Biochemist: What surface does this nanobody cover on its target, a TIGR04540 family protein from Clostridium?

The target sequence: MISNIRTFYKSQADLGYALRKYIDDYFDNKIPDVELRENISKIVEENKDKVFKEGDITKKLQQILGKNRLKILISIVKDI

The starting nanobody: EVKLVESGGGLVQPGGSLRLSCAASGSISSMFFMGWYRQTPGKQRDLVADILSSGSASYGDSVKGRFTISRDNTKNTVYLQMNSLKPEDTAVYYCYGKDSSLKKYWGQGTQVTVSS

Folding the sequences together gives this model.
């Protein structure tokens, strides 16, 4: 009934494409805003070492996500 | 760990300027963002400005064009330059930050009063 999402990722690339998919599903109206924010918050909390380098979001994640998806990620991280 | 201490508040006439400083007890290079909130009695804290580790800044609508946030990692300090101050800017200003471990930090607050 309650689905478990995958929250741990081995690489920045795998993490980046997973976040990209979630945000694209949101853009396509496949998931509501609350679900998006909860899922991404859990993923960020479990993969902080792949999300951040020296306090900044890694360049790899920025490249995979692009400008518009990155704005959403930043907004969610500010609210955690 | 990191402790945030504000300074630079005070009494100023309308149209005046103040510069707030927020000194950190440790390196701010691990901070994802730092910024300023303000609070008047009986109200929730409102975002004034924040600045990401990248240097990208965001501002609340009521302060855009009048306030400028900056950070100096060598001094472990974040600044808020407040120009063209109005009576409605009167509040307690709090320094705030979140590090890359998602830990939150709040300063003690500094009073800014804009009055003739």
């Amino acid at each position: 009934m309650i689905s478990n999402i995958r929250t741990f990722y081995k690489s920045q690339a795998d993490l980046g494409y997973a976040l990209r998919k979630y945000i694209d599903d949101y853009f396509d109206n496949k998931i509501p805003d609350v679900e998006l924010r909860e899922n991404i918050s859990k993923i960020v909390e479990e993969n902080k070492d792949k999300v951040f380098k020296e306090g900044d979001i890694t360049k790899k994640l920025q490249q995979i996500l692009g400008k518009n998806r990155l704005k959403i990620l930043i907004s969610i991280v500010k609210d955690i | 760990e990191v402790k945030l201490v504000e300074s630079g508040g005070g009494l100023v006439q309308p149209g005046g300027s103040l510069r707030l400083s927020c000194a950190a007890s440790g390196s701010i290079s691990s901070m994802f963002f730092m910024g300023w909130y303000r609070q008047t009695p009986g109200k929730q804290r409102d975002l004034v400005a924040d600045i990401l580790s990248s240097g990208s800044a965001s501002y609340g609508d009521s302060v855009k064009g009048r306030f400028t946030i900056s950070r100096d990692n060598t001094k472990n300090t974040v600044y808020l330059q407040m120009n063209s101050l109005k009576p409605e800017d009167t509040a307690v200003y709090y320094c705030y930050g979140k590090d890359s471990s998602l830990k939150k930090y709040w300063g003690q607050g500094t009073q800014v009063t804009v009055s003739s």

Structural biologist: It covers helical residues around Glu45, Lys48, Ile74, Val77 and Lys78, plus loop residues including Phe52, Gly55, Asp56, Ile57 and Ile80. Numbering is sequential along each chain, with no antibody scheme. All structures and binding outcomes here are computed predictions, not laboratory measurements.

Biochemist: Each variant modifies the parent sequence, the best nanobody so far. What happens with p.Ser29Thr, p.Asp50Thr and p.Ser53Pro?

Structural biologist: The variant is inferior by the score. In CDR2, Thr50 loses the salt bridge to target Lys78, and Pro53 trades a hydrogen bond to the target's Gly55 backbone for packing against Asp56. Binder position 29 stays peripheral. The lost polar interactions probably matter, though their effects cannot be separated.

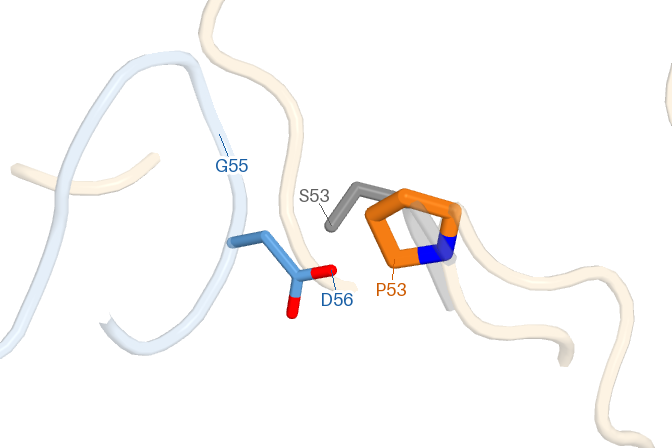
The p.Ser53Pro site, with the old side chain gray, the new one orange, and target Gly55 and Asp56 blue. Throughout, dashed lines are the polar contacts of just the one model drawn; some don't hold up in repeat predictions, and the text doesn't count them.

Biochemist: What about p.Lys98Val in CDR3?

Structural biologist: It is predicted to impair binding severely. The parent's Lys98 hydrogen-bonds to the backbone of target Val77, Lys78 and Ile80, while the variant has no reliable placement. Short, nonpolar valine cannot supply those bonds, which likely explains the loss.

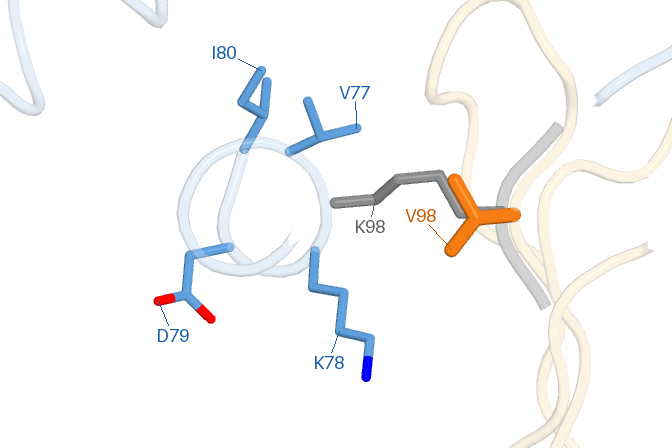
Substitution p.Lys98Val, overlaid on the parent pose, with target Val77 through Ile80.

Biochemist: And p.Phe32Lys, p.Ser101Asn and p.Leu102Gln together?

Structural biologist: They are computed to be highly unfavorable, leaving the binding geometry uncertain. In the parent, Phe32 rests against target Phe52, Ile57, Ile74 and Val77, and Leu102 against target Glu45, Lys48, Phe52 and Ile80; binder Ser101 is marginal. Making both hydrophobic side chains polar plausibly undermines this packing.

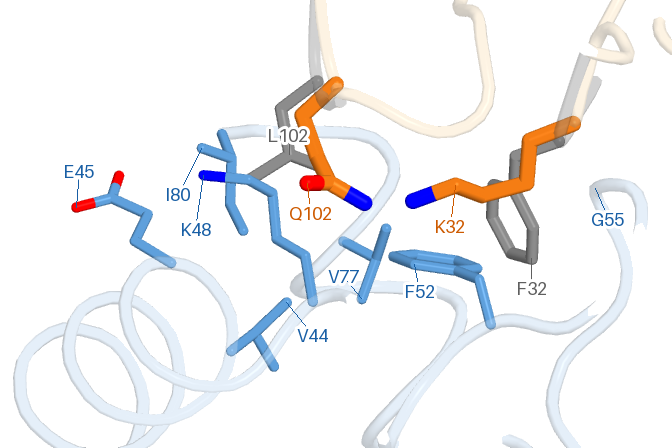
Substitutions p.Phe32Lys and p.Leu102Gln, overlaid on the parent pose, with target Lys48, Phe52 and Val77.

Biochemist: How does p.Leu102Tyr fare?

Structural biologist: It is far inferior by the score, and no dependable complex emerges. Leucine's space beside target Lys48, Phe52 and Ile80 may not accommodate a longer, rigid ring.

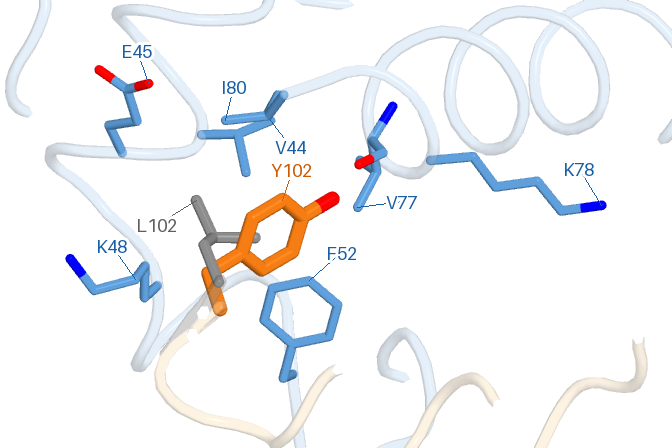
Substitution p.Leu102Tyr, overlaid on the parent pose, with target Glu45, Lys48, Phe52 and Ile80.

Biochemist: What does p.Met31Phe do in CDR1?

Structural biologist: Predicted binding is essentially unchanged, so the parent sequence stays. Either side chain only grazes target Gly55, suggesting that the ring has little to engage.

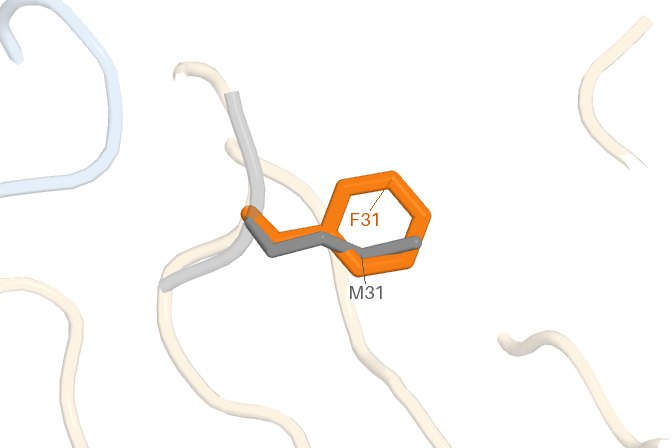
The p.Met31Phe site, with no target residue close enough to draw.

Biochemist: And p.Ser29Asn, p.Phe32Tyr and p.Ser53Leu?

Structural biologist: This set is predicted to impair binding sharply, and its docking is unresolved. It adds a hydroxyl near target Phe52 and Val77 and removes the one that bonds to target Gly55. Either could contribute, as could the peripheral asparagine.

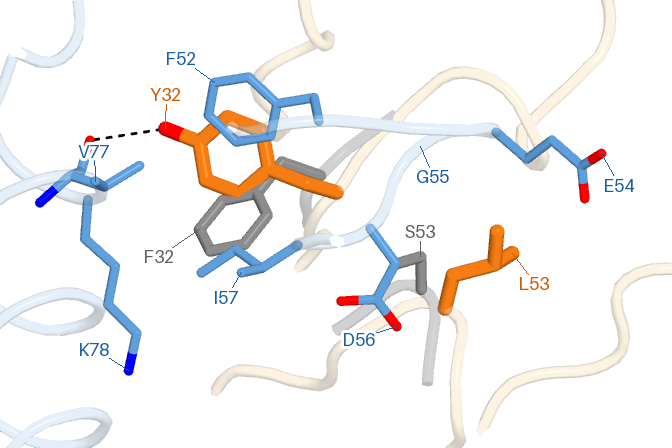
Substitutions p.Phe32Tyr and p.Ser53Leu with target Phe52, Gly55, Ile57 and Val77.

Biochemist: What of p.Ser29Thr, p.Ser53Asp and p.Ser101Lys?

Structural biologist: The computed effect is strongly unfavorable, with no trustworthy arrangement to inspect. Judging from the parent, Asp53 would approach the target's acidic Glu54 and Asp56, and Lys101 the target's Lys48, so charge repulsion is a possible cause.

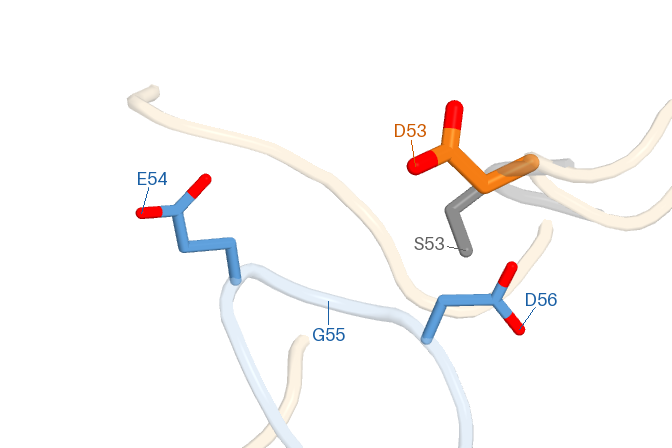
Substitution p.Ser53Asp with target Glu54, Gly55 and Asp56.

Biochemist: How about p.Ser30Thr, p.Phe33Pro and p.Asp50Ser?

Structural biologist: By the score, the variant is greatly inferior, and it cannot be placed with confidence. The parent's Ser30 is peripheral, but its Phe33 packs against target Lys78 while its Asp50 pairs with that lysine's charge. Both interactions are presumably lost, and proline may distort CDR1.

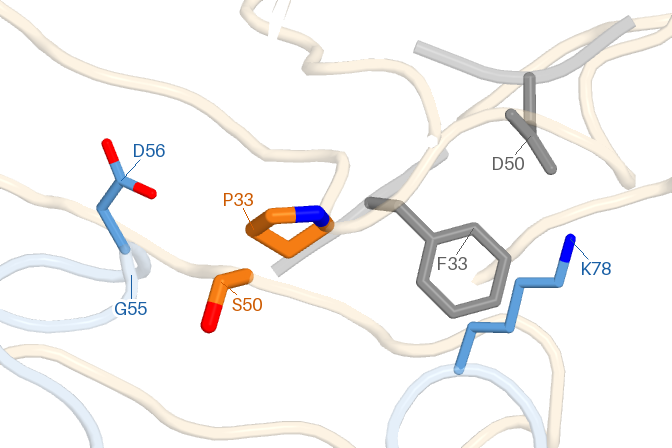
Substitutions p.Phe33Pro and p.Asp50Ser with target Gly55, Asp56 and Lys78.

Biochemist: And p.Ser100Thr in CDR3?

Structural biologist: It is predicted to improve binding and enters the parent sequence. Threonine keeps serine's contact with target Phe52 and also reaches Gly55, while binder Lys104 gains a hydrogen bond to the target's Ile80 backbone. The extra methyl group probably fills a small gap.

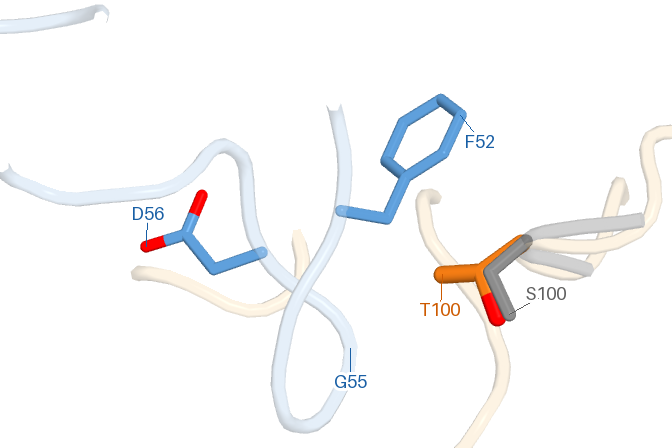
Substitution p.Ser100Thr with target Phe52, Gly55 and Asp56.

Biochemist: What comes of p.Phe33Leu, p.Ser53Val and p.Ser54Asn?

Structural biologist: The variant is superior by the score, and all three substitutions carry forward. Leu33 still lies against target Lys78, which gains a hydrogen bond from binder Ser58. Val53 replaces serine's hydrogen bond with packing against target Gly55 and Asp56, while binder Asn54 remains marginal. No single substitution earns the credit, but serine's bond appears dispensable here.

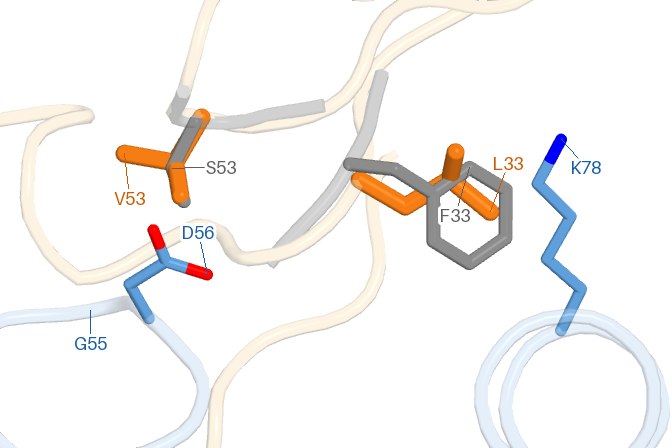
Substitutions p.Ser53Val and p.Phe33Leu with target Gly55, Asp56 and Lys78.

Biochemist: What about p.Asn54Thr, p.Lys98Arg and p.Thr100Ser?

Structural biologist: Together they are computed to be very unfavorable, without a credible binding mode. Arginine keeps the charge, but its broad, flat tip may not fit the target backbone as lysine does. The variant also reverses the favorable threonine at binder position 100, so arginine cannot be singled out.

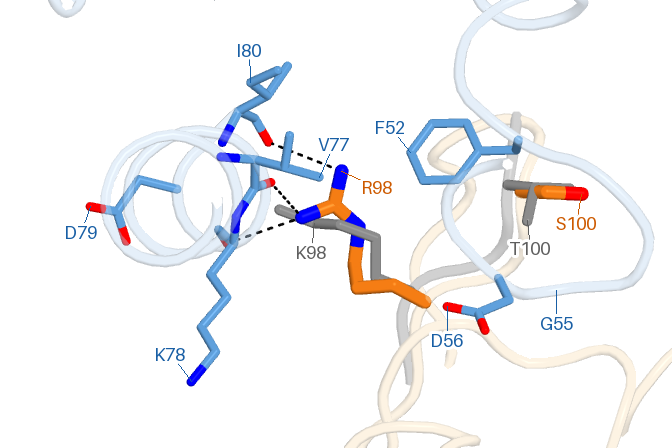
Substitutions p.Lys98Arg and p.Thr100Ser with target Phe52, Gly55 and Val77 through Ile80.

Biochemist: And p.Asn54Ser, p.Tyr96His and p.Lys98Phe?

Structural biologist: They are predicted to impair binding greatly. Phe98 touches target Val77 but lacks lysine's hydrogen bonds, His96 loses a faint contact with target Lys78, and binder Ser54 stays marginal. Binder Leu102 now reaches target Val44, yet added packing apparently cannot replace the polar anchor.

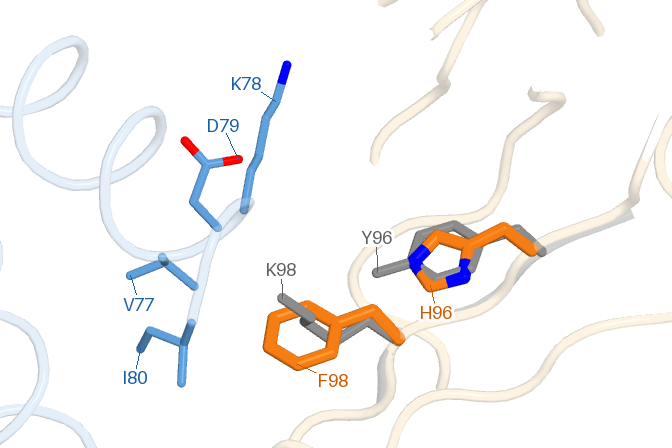
Substitutions p.Lys98Phe and p.Tyr96His with target Val77 through Ile80.

Biochemist: How do p.Ser29Asn, p.Leu52Tyr and p.Lys98Leu compare?

Structural biologist: That variant is far inferior by the score. Binder Tyr52 retains contact with target Ile74, adds Ile57 and hydrogen-bonds to Asp56. However, Leu98 merely rests against target Val77 and Lys78, and binder Phe32, Val53 and Ser58 lose contacts. Removing lysine's bonds to the backbone is again a plausible contributor.

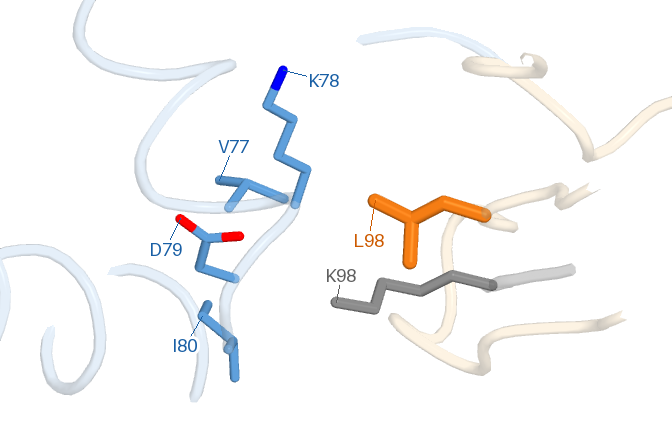
Substitution p.Lys98Leu with target Val77 through Ile80.

Biochemist: What happens with p.Met31His, p.Ser58Tyr and p.Thr100Trp?

Structural biologist: The computed outcome is highly unfavorable, and the new contacts are uncertain. Large rings replace the small residues that bond to target Lys78 and fit against target Phe52 and Gly55. Crowding seems likely, though no substitution is isolated.

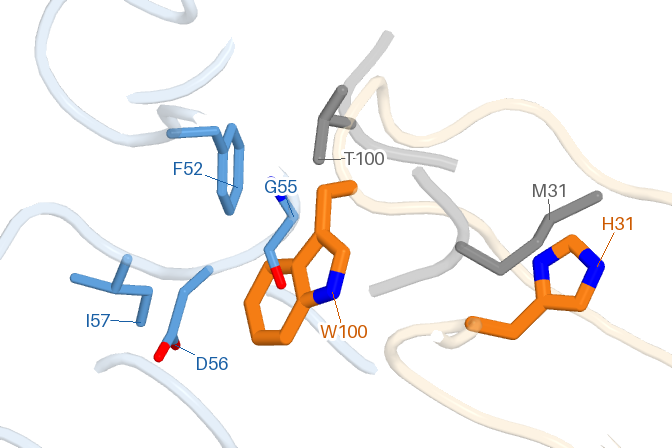
Substitutions p.Thr100Trp and p.Met31His with target Phe52, Gly55, Asp56 and Ile57.

Biochemist: And p.Leu52Tyr alone?

Structural biologist: It is predicted to impair binding severely, even with binder Lys98 intact. Leucine sits against target Ile74, whereas this variant finds no convincing orientation. Tyrosine may be too bulky, and its earlier modelled contacts are no proof of benefit.

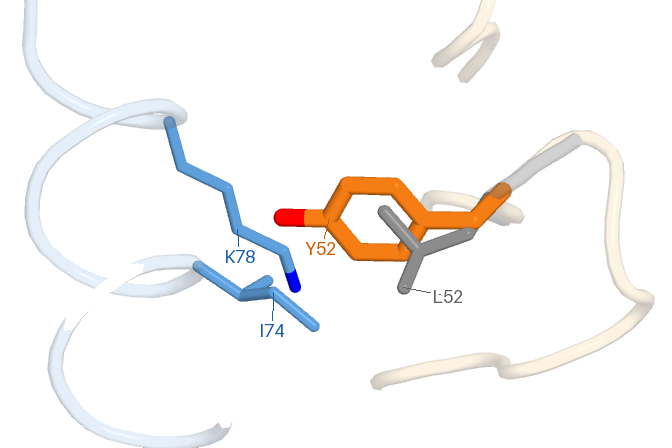
Substitution p.Leu52Tyr, overlaid on the parent pose, with target Ile74 and Lys78.

Biochemist: What about p.Leu52Ala?

Structural biologist: Alanine is inferior by the score, though less drastically. It scarcely reaches target Ile74, and binder Val53 loses its packing against target Gly55. Taken with tyrosine, this suggests a preference for a medium-sized hydrophobic side chain.

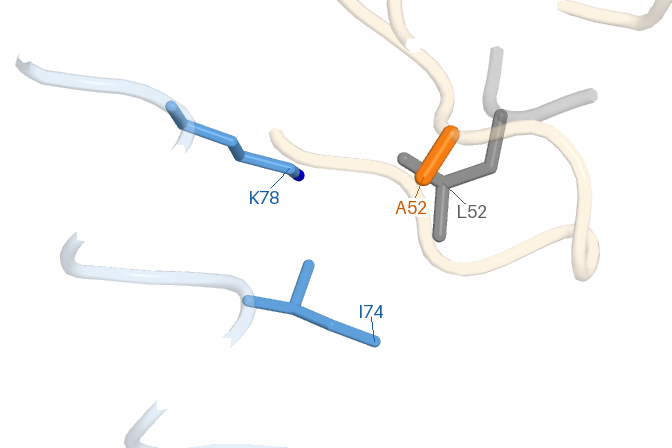
Substitution p.Leu52Ala with target Ile74 and Lys78.

Biochemist: How does p.Lys104Tyr fare in CDR3?

Structural biologist: It is computed to be unfavorable. In the current parent, Lys104 only brushes target Ile80, while tyrosine hydrogen-bonds to the target's Lys78 backbone. The contacts do not explain this outcome.

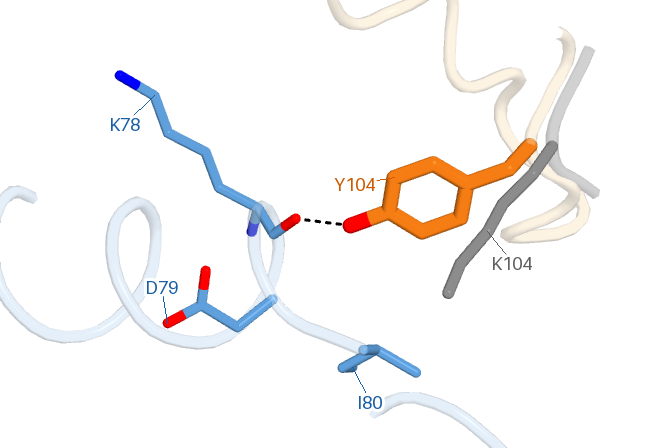
Substitution p.Lys104Tyr with target Lys78, Asp79 and Ile80.

Biochemist: And p.Phe32Trp in CDR1?

Structural biologist: Tryptophan is predicted to improve binding and joins the parent sequence. It keeps phenylalanine's contacts with target Phe52, Ile57, Ile74 and Val77, extends to Asp56 and Lys78, and hydrogen-bonds to Asp56. Binder Leu52 also reaches target Lys78, while Val53 loses target Gly55. The indole seems suited to a hydrophobic patch with a polar edge, offering both a broad face and an NH donor.

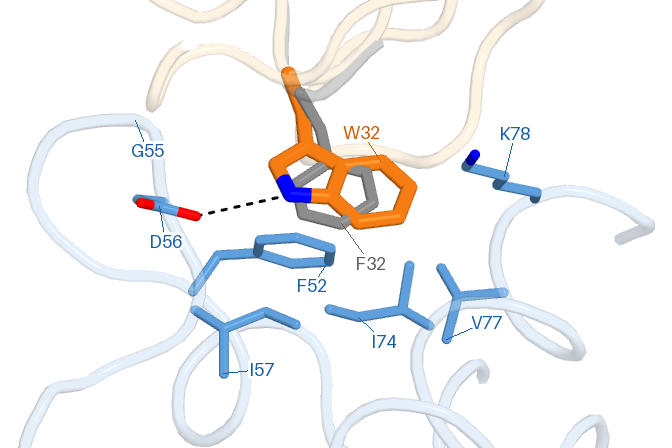
Substitution p.Phe32Trp with target Phe52, Asp56, Ile57, Ile74, Val77 and Lys78.

Biochemist: What does p.Trp32Gln do?

Structural biologist: It is computed to be strongly unfavorable, with no well-defined complex. Glutamine can also donate a hydrogen bond but lacks the aromatic face, so covering the target's hydrophobic patch is probably tryptophan's main role.

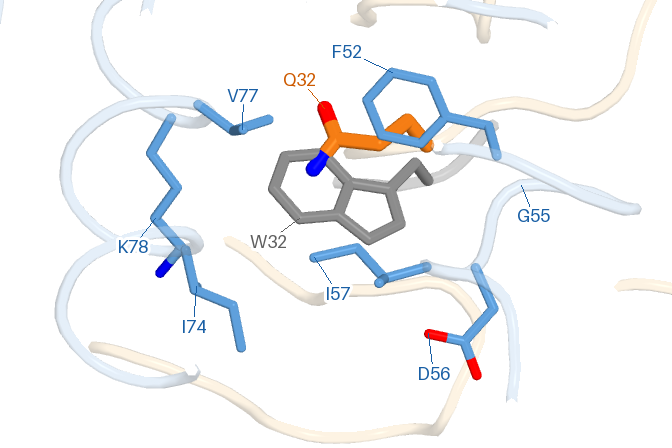
Substitution p.Trp32Gln with target Phe52, Asp56, Ile57, Ile74 and Val77.

Biochemist: Which design is best overall?

Structural biologist: The one combining p.Phe32Trp, p.Phe33Leu, p.Ser53Val, p.Ser54Asn and p.Ser100Thr. It is far superior to the start by the score, and its interface is confidently predicted.

Its sequence: EVKLVESGGGLVQPGGSLRLSCAASGSISSMWLMGWYRQTPGKQRDLVADILVNGSASYGDSVKGRFTISRDNTKNTVYLQMNSLKPEDTAVYYCYGKDTSLKKYWGQGTQVTVSS

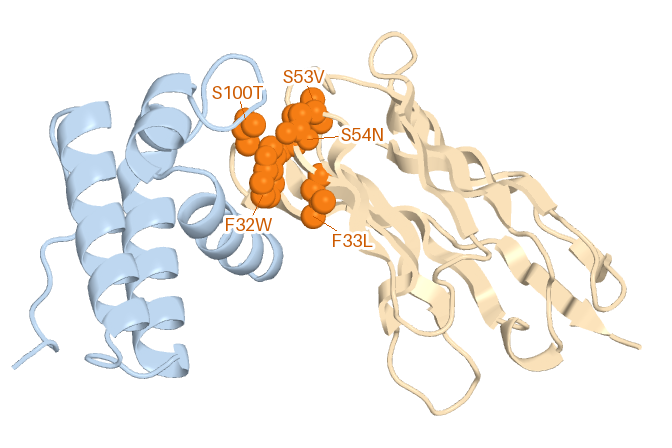
The whole final complex, with the target pale blue, the binder pale orange and side chains differing from the start as orange spheres.

Biochemist: So what does this target want from a binder?

Structural biologist: The predictions favor tryptophan at binder position 32, spanning the hydrophobic patch and bonding to target Asp56, and lysine at binder position 98, bonding to the target's C-terminal backbone. They favor medium-sized aliphatic side chains at binder positions 52 and 102, leucine in both cases, and compact threonine at 100. Binder Leu33, Asp50 and Ser58 surround target Lys78 with packing, opposite charge and a hydrogen bond, while binder Val53 meets target Asp56, although the evidence for these comes only from combined substitutions. In the binder, the predictions argue against replacing Lys98, putting a flexible polar side chain at 32, shrinking Leu52, or introducing tyrosine at 52, 102 or 104.